# A nanobody interface on a Gloeocapsa iron-sulfur cluster assembly accessory protein

## The starting design

The starting design was a 114-residue nanobody (VHH) set against an iron-sulfur cluster assembly accessory protein from an unclassified Gloeocapsa. All structures and binding outcomes described here were computed, not measured.

Target sequence: MLKITPSAAQEIKRLQANAEMTDSWVCLNVKLGGCCGLTYNFELVEHGEGETVESEGVKIAIAPEHQAYLKNLKIDYAEDLMGGGFRFDNPRAIATCSCSQSFSVDP

Starting binder sequence: DVQLQESGGGLVQAGGSLRLSCAASGSLNFNFVLGWWRQAPGKEREFVARITFRRPDKLADSVKGRFTISIDSAENTLALQMNRLKPEDTAVYYCFAVNLREYWGQGTQVTVSS

Predicted complex (target, then binder):
Amino acid sequence: MLKITPSAAQEIKRLQANAEMTDSWVCLNVKLGGCCGLTYNFELVEHGEGETVESEGVKIAIAPEHQAYLKNLKIDYAEDLMGGGFRFDNPRAIATCSCSQSFSVDP
Amino acid sequence: DVQLQESGGGLVQAGGSLRLSCAASGSLNFNFVLGWWRQAPGKEREFVARITFRRPDKLADSVKGRFTISIDSAENTLALQMNRLKPEDTAVYYCFAVNLREYWGQGTQVTVSS
């Protein structure tokens, strides 16, 4: 199942507060694009629809057509030499760009 | 990456109007929450307004009825129309865009004289 770490949850809640959307949902989906062909797409919405999961106090909504790309995805947040960033550990990905925001999968 | 640049700040007398603009170098799309915060000297930052493509917008109680927030997707800009300005509206105004990351402008000074 999709999971987020405590550090990722903390950062999401910080982003929600800075956007004045503290009780919002995270809409997570996949779009064509990026250096590896697919990108994670992340939107704060007032109310989530579709397949839902709650992880670490964060409410997440996933469009059913994207579930295959996001099954068992782990989302982390880490401070590193390039500053802070979300890290996507995706068991479906066969390649990931350096920023982890773009990935590819087996056909 | 998105870079944000505010414009339209300046000095205005109480009761006057200003329109702030926030130009984006990257694509603003459905994924962003867009808005404005402000900070007066010696005070904590204060939420002003936010908007998404999905509406509705939200404005701080202190500016409701006086300020309007809008998106011009054709020009890739966020705007804040400020009417009936008061000296307490004096602050540096920052635009923001938030999705997986947060992006902030450098700020534009608004000074309202009595």

Residues are numbered sequentially along each chain, without an antibody numbering scheme. Mutations always refer to the binder, and each step was made on the best design so far.

The binder's CDR3 and framework lay against a target helix carrying R14, L15, N18 and A19, with framework W37, R45 and W104 gathered around N18. Binder F47, R50 and K58 met target E20 in the adjoining loop. On the target's strands, binder N31 reached N41, R54 formed a salt bridge with E43, and L100 rested against F42 and F86.

## The surface around target A19 and M21

Step 1 introduced V33Y/F96L. Binder V33, in CDR1, had touched target A19, M21 and L44, while F96, in CDR3, lay against A19. With this pair, predicted association with the target deteriorated sharply. The variant could not be placed reliably. Tyrosine may have crowded a valine-sized space, or leucine may have covered A19 poorly.

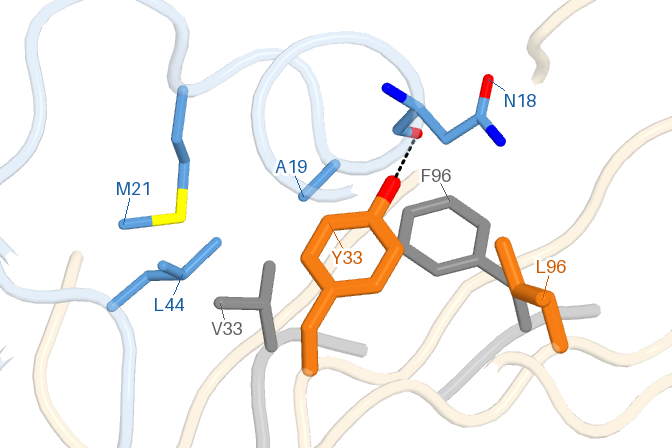
V33Y/F96L near target N18, A19, M21 and L44, with old side chains in gray, new ones in orange and target residues in blue. In every panel, a dashed line is a polar contact in that particular model; the description keeps to bonds found in a majority of the models.

Step 2 made F30K/V33I in CDR1. F30 had only grazed target E43, and V33 held the nonpolar contacts just described. The binder was now predicted to bind much less readily, and its position was uncertain. Either exchanging an aromatic ring for a charge or enlarging the valine could have been responsible.

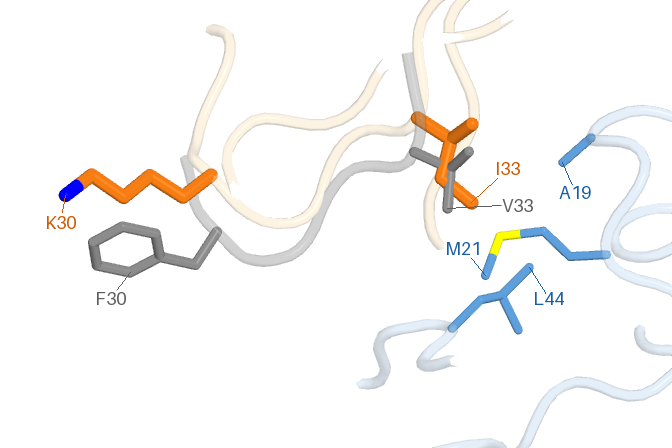
V33I/F30K near target A19, M21 and L44.

## The charged contacts and the aromatic patch

Step 3 tested K58Y/E102Q. K58, in CDR2, had formed a salt bridge with target E20. E102, in CDR3, had formed another with target R14, besides touching L15 and hydrogen bonding to N18. Against the best design so far, the variant was at a large disadvantage in predicted binding. No dependable arrangement emerged. Both mutations removed a charge complementary to the target, but their effects were not separated.

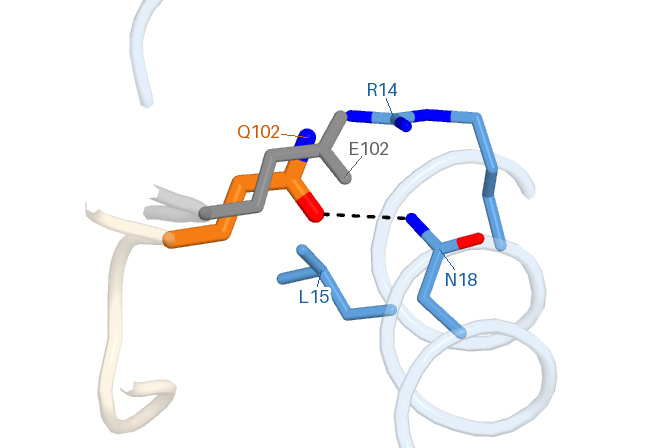
E102Q beside target R14, L15 and N18.

Step 4 was N99W, at a CDR3 position that had brushed target L15. Carrying it, the binder was severely impaired in modelled binding and had no well-defined placement. A broad, rigid indole may have been difficult to accommodate beside the target's strand.

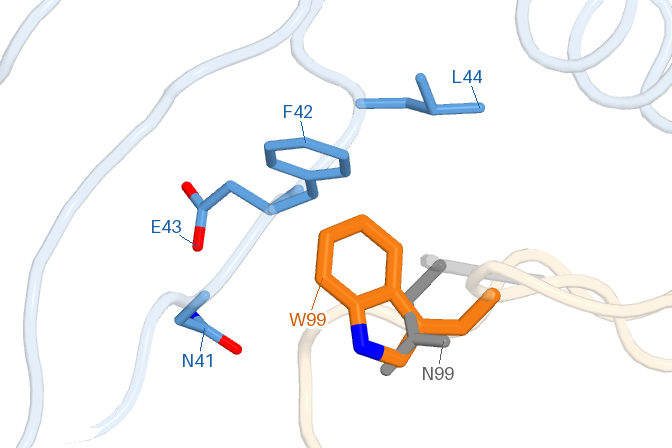
N99W near target N41, F42, E43 and L44.

Step 5 made E102A alone, removing the carboxylate that had engaged target R14 and N18. Predicted association seemed to hold, and the starting design was retained. Alanine kept only faint contact with target L15 and N18. Elsewhere, binder R54 stopped packing against target E43, and K58 lost its salt bridge with target E20. The R14 salt bridge therefore appeared dispensable, perhaps because exposed ion pairs gain little over solvation by water. This cast some suspicion on K58Y in step 3, although glutamine was never tested alone.

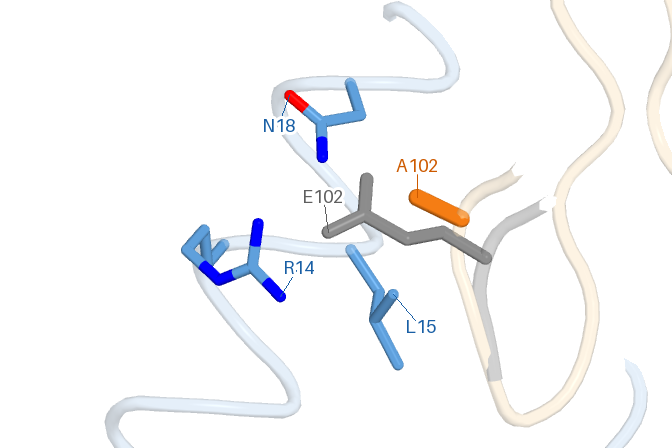
E102A beside target R14, L15 and N18.

Step 6 combined F30L/L100Y. F30 had been marginal to the interface, whereas L100, in CDR3, sat against target F42 and F86. The binder was now expected to bind far less readily, and no reliable complex was obtained. A rigid ring ending in a hydroxyl may have suited this nonpolar patch poorly, though losing F30 could also have disturbed CDR1.

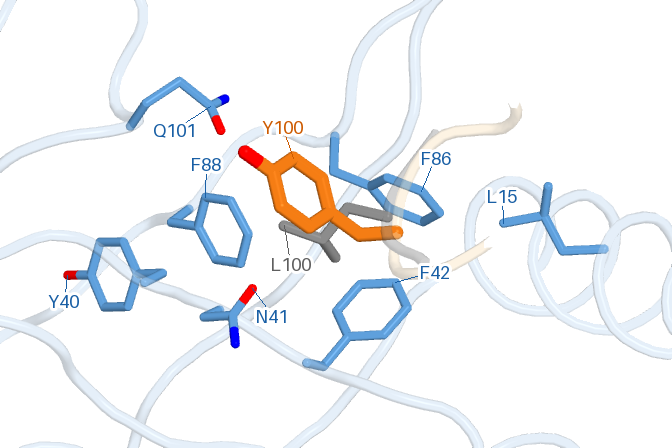
L100Y near target L15, F42, F86 and F88.

Step 7 paired K58F/F96W, replacing the binder's lysine at target E20 and its phenylalanine at target A19. In predicted binding, the advantage went heavily to the best design so far. The variant's orientation remained unresolved. Phenylalanine could not pair with the glutamate, and tryptophan may have been too large beside the helix.

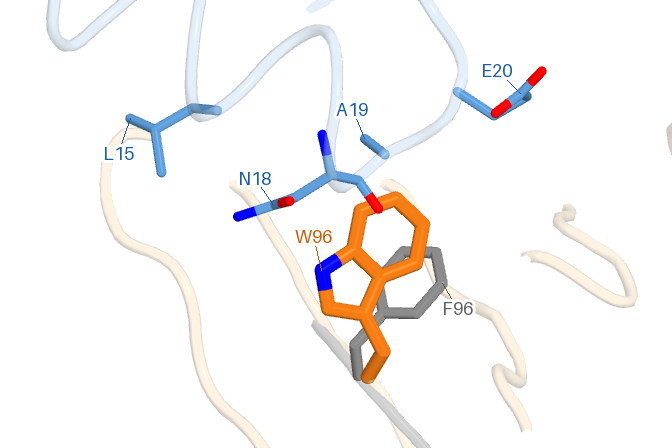
F96W near target L15, N18, A19 and E20, with the variant laid onto the earlier design's pose.

Step 8 was R50I in CDR2. The arginine had hydrogen bonded to the backbone of target E20, rested against E20 and M21, and formed a salt bridge with E46. Carrying isoleucine, the binder was greatly impaired in predicted binding and could not be positioned with confidence. A short hydrocarbon side chain offers neither arginine's reach nor its hydrogen bond donors, which probably explained the loss.

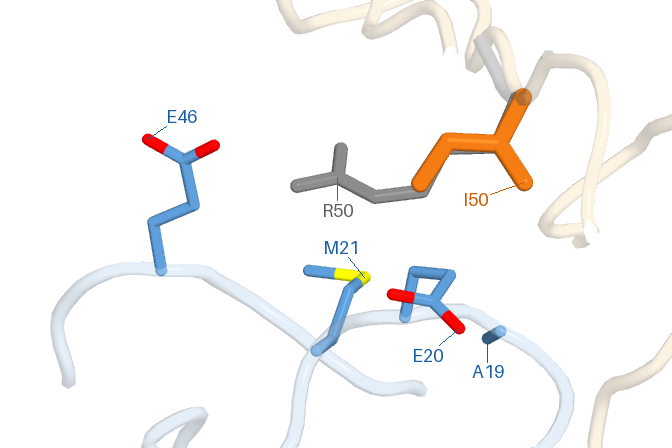
R50I beside target A19, E20, M21 and E46.

## The binder's loops along the target's strands

Step 9 introduced N29V at a CDR1 position with no stable target contact. With it, predicted association improved, and the mutation was carried forward. Valine made no stable contact either, but nearby binder N31 gained a hydrogen bond to the backbone of target F42 and contact with E43. The effect was presumably indirect, perhaps through the conformation of CDR1.

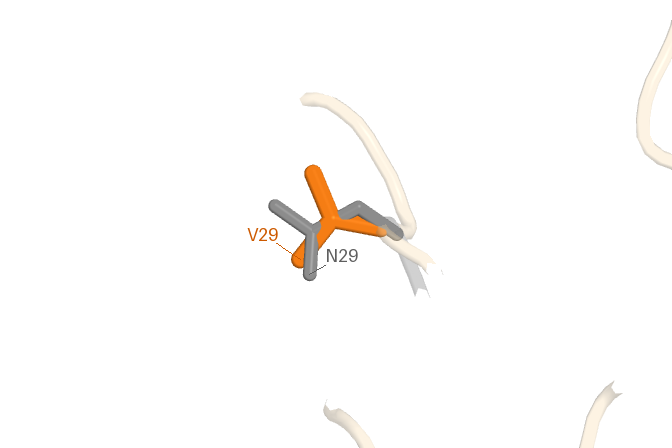
N29V, with no target residue close enough to be drawn.

Step 10 added P56I/L100M. P56, in CDR2, had made no lasting target contact, and L100 had touched target F42 and F86. The binder was now predicted to bind more readily, and both mutations were kept. I56 met target E46, while M100 spread across target N41, F42, F86 and F88. Binder T52 gained contact with target M21, although R50 no longer packed against E20, nor R54 against E43. Flexible methionine plausibly followed the aromatic surface better than leucine, but replacing proline may equally have helped CDR2 settle.

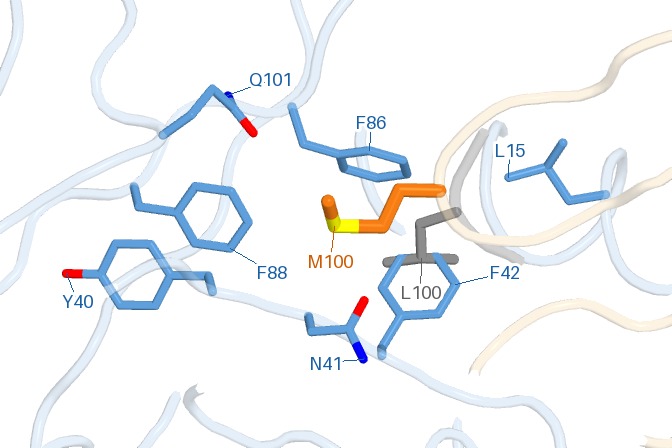
L100M near target N41, F42, F86 and F88.

## The helix face and the adjoining strand

Step 11 tested V33I/V98Q. V33 had touched target A19, M21 and L44, and V98, in CDR3, had covered target L15 and A19. Predicted binding favored the best design so far over this variant. I33 retained A19 and L44 but lost M21, while Q98 hydrogen bonded to target N18 and the L15 backbone. Binder W37 and R50 gained hydrogen bonds to the helix, but F96 lost target A19 and E102 lost L15. The new polar contacts apparently did not repay the lost nonpolar packing, though neither mutation was isolated.

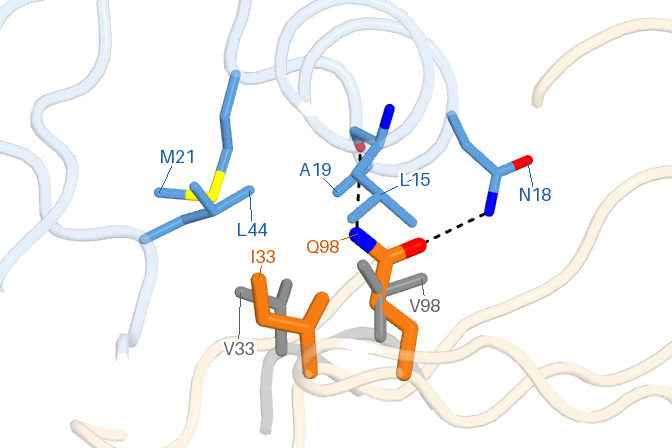
V98Q/V33I near target L15, N18, A19, M21 and L44.

Step 12 was F96Y, adding a hydroxyl to the ring that lay against target A19. Carrying it, the binder was impaired in computed binding, and the mutation was dropped. Tyrosine still touched A19, but binder W104 lost its contact with target N18. The hydroxyl may have displaced neighboring groups, consistent with a site closely fitted to phenylalanine.

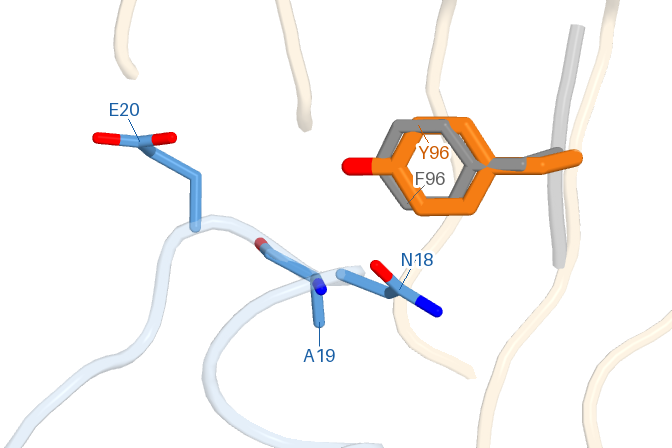
F96Y beside target N18, A19 and E20.

Step 13 made N99L/M100V. N99 had lightly touched target L15 and F42, and M100 had spanned target N41, F42, F86 and F88. With this pair, predicted association deteriorated greatly, leaving no trustworthy placement. Valine was probably too short for the aromatic patch, and leucine removed a polar group at position 99; either could have mattered.

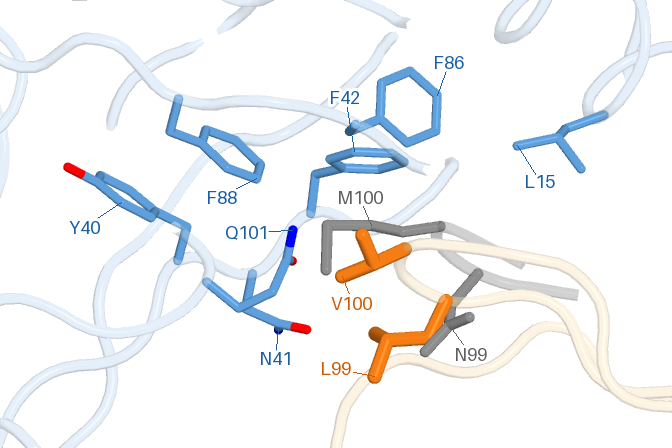
M100V/N99L near target N41, F42, F86 and F88.

Step 14 combined N31L/V98G. N31 had hydrogen bonded to target N41 and leaned against E43, while V98 covered target L15 and A19. The binder was now predicted to bind much less readily, with no settled orientation. Leucine could not supply the side-chain hydrogen bond, and glycine would have removed packing and may have loosened CDR3.

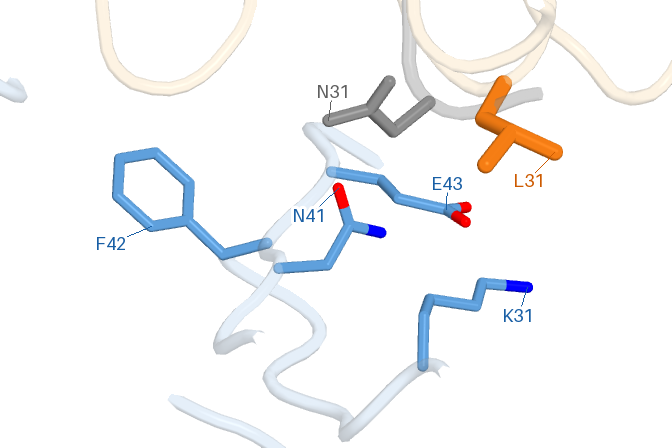
N31L near target K31, N41, F42 and E43.

## Target E43 through H47

Step 15 introduced F53I/N99R. F53, in CDR2, had no persistent target contact, and N99 only skimmed target L15 and F42. In predicted binding, the advantage went to the variant, which became the best design so far. I53 lay against target E43 and V45. R99 hydrogen bonded to target N41 and touched E43, despite approaching the like charge of K31. Binder R54 gained target V45 and a hydrogen bond to the H47 backbone, while V33 lost L44 and E102 lost L15. Arginine's flexibility and polar tip may have suited this strand better than tryptophan or leucine, but the gain could also have come from CDR2.

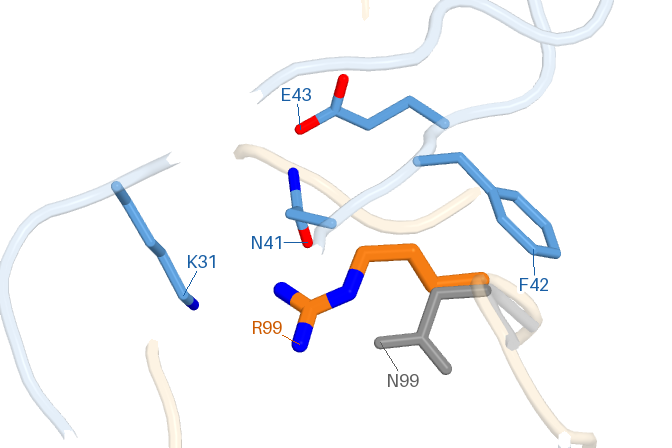
N99R beside target K31, N41, F42 and E43.

Step 16 tested T52R/R54L in CDR2. T52 had touched target M21 and E46, hydrogen bonding to the latter, and R54 had engaged target V45 and the H47 backbone. Carrying both, the binder was strongly impaired in predicted binding and could not be reliably located on the target. Arginine may have overfilled threonine's space despite the nearby glutamate, and leucine may have forfeited the bond to H47.

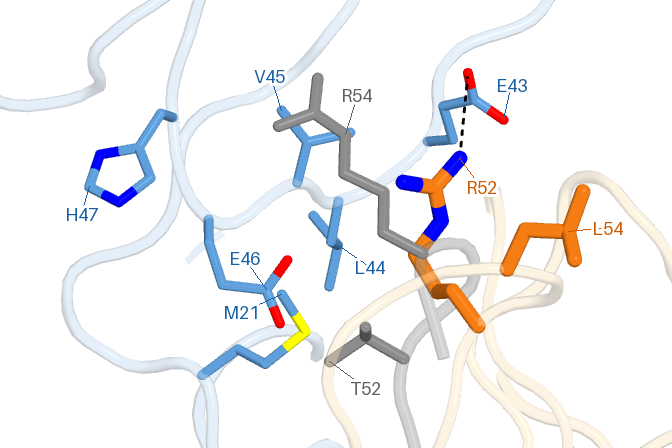
T52R/R54L near target M21, E43, V45, E46 and H47.

## The resulting interface

The best design overall was that of step 15, carrying N29V/F53I/P56I/N99R/L100M. Its predicted binding was far better than that of the starting design, and its interface was modelled with confidence.

Final binder sequence: DVQLQESGGGLVQAGGSLRLSCAASGSLVFNFVLGWWRQAPGKEREFVARITIRRIDKLADSVKGRFTISIDSAENTLALQMNRLKPEDTAVYYCFAVRMREYWGQGTQVTVSS

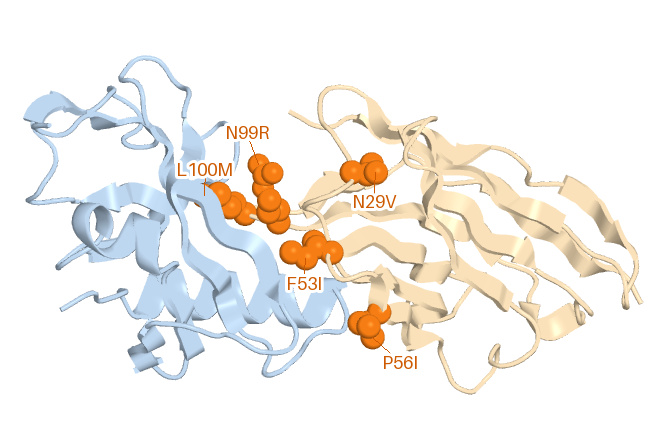
The final complex, with the target in pale blue, the binder in pale orange and side chains that differ from the start as orange spheres.

The predictions favored closely fitted nonpolar side chains over target L15, A19 and M21, supplied by binder V33, F96 and V98, with framework W37 and W104 against target N18. At target F42 and F88, they favored flexible methionine at binder position 100. The target's E20 loop called for a long hydrogen bond donor at position 50, and possibly a positive charge at 58.

Along target N41 through H47, the favored design mixed polar N31, T52, R54 and R99 with aliphatic I53 and I56, although these contributions were not isolated. Valine at binder position 29 helped without touching the target, whereas the salt bridge from E102 to target R14 appeared optional.

Mutations tested alone argued against isoleucine at binder position 50, tyrosine at 96 and tryptophan at 99. Paired mutations suggested, less certainly, avoiding larger residues at 33 and 52, aromatics at 58, glycine or glutamine at 98, and valine or tyrosine at 100.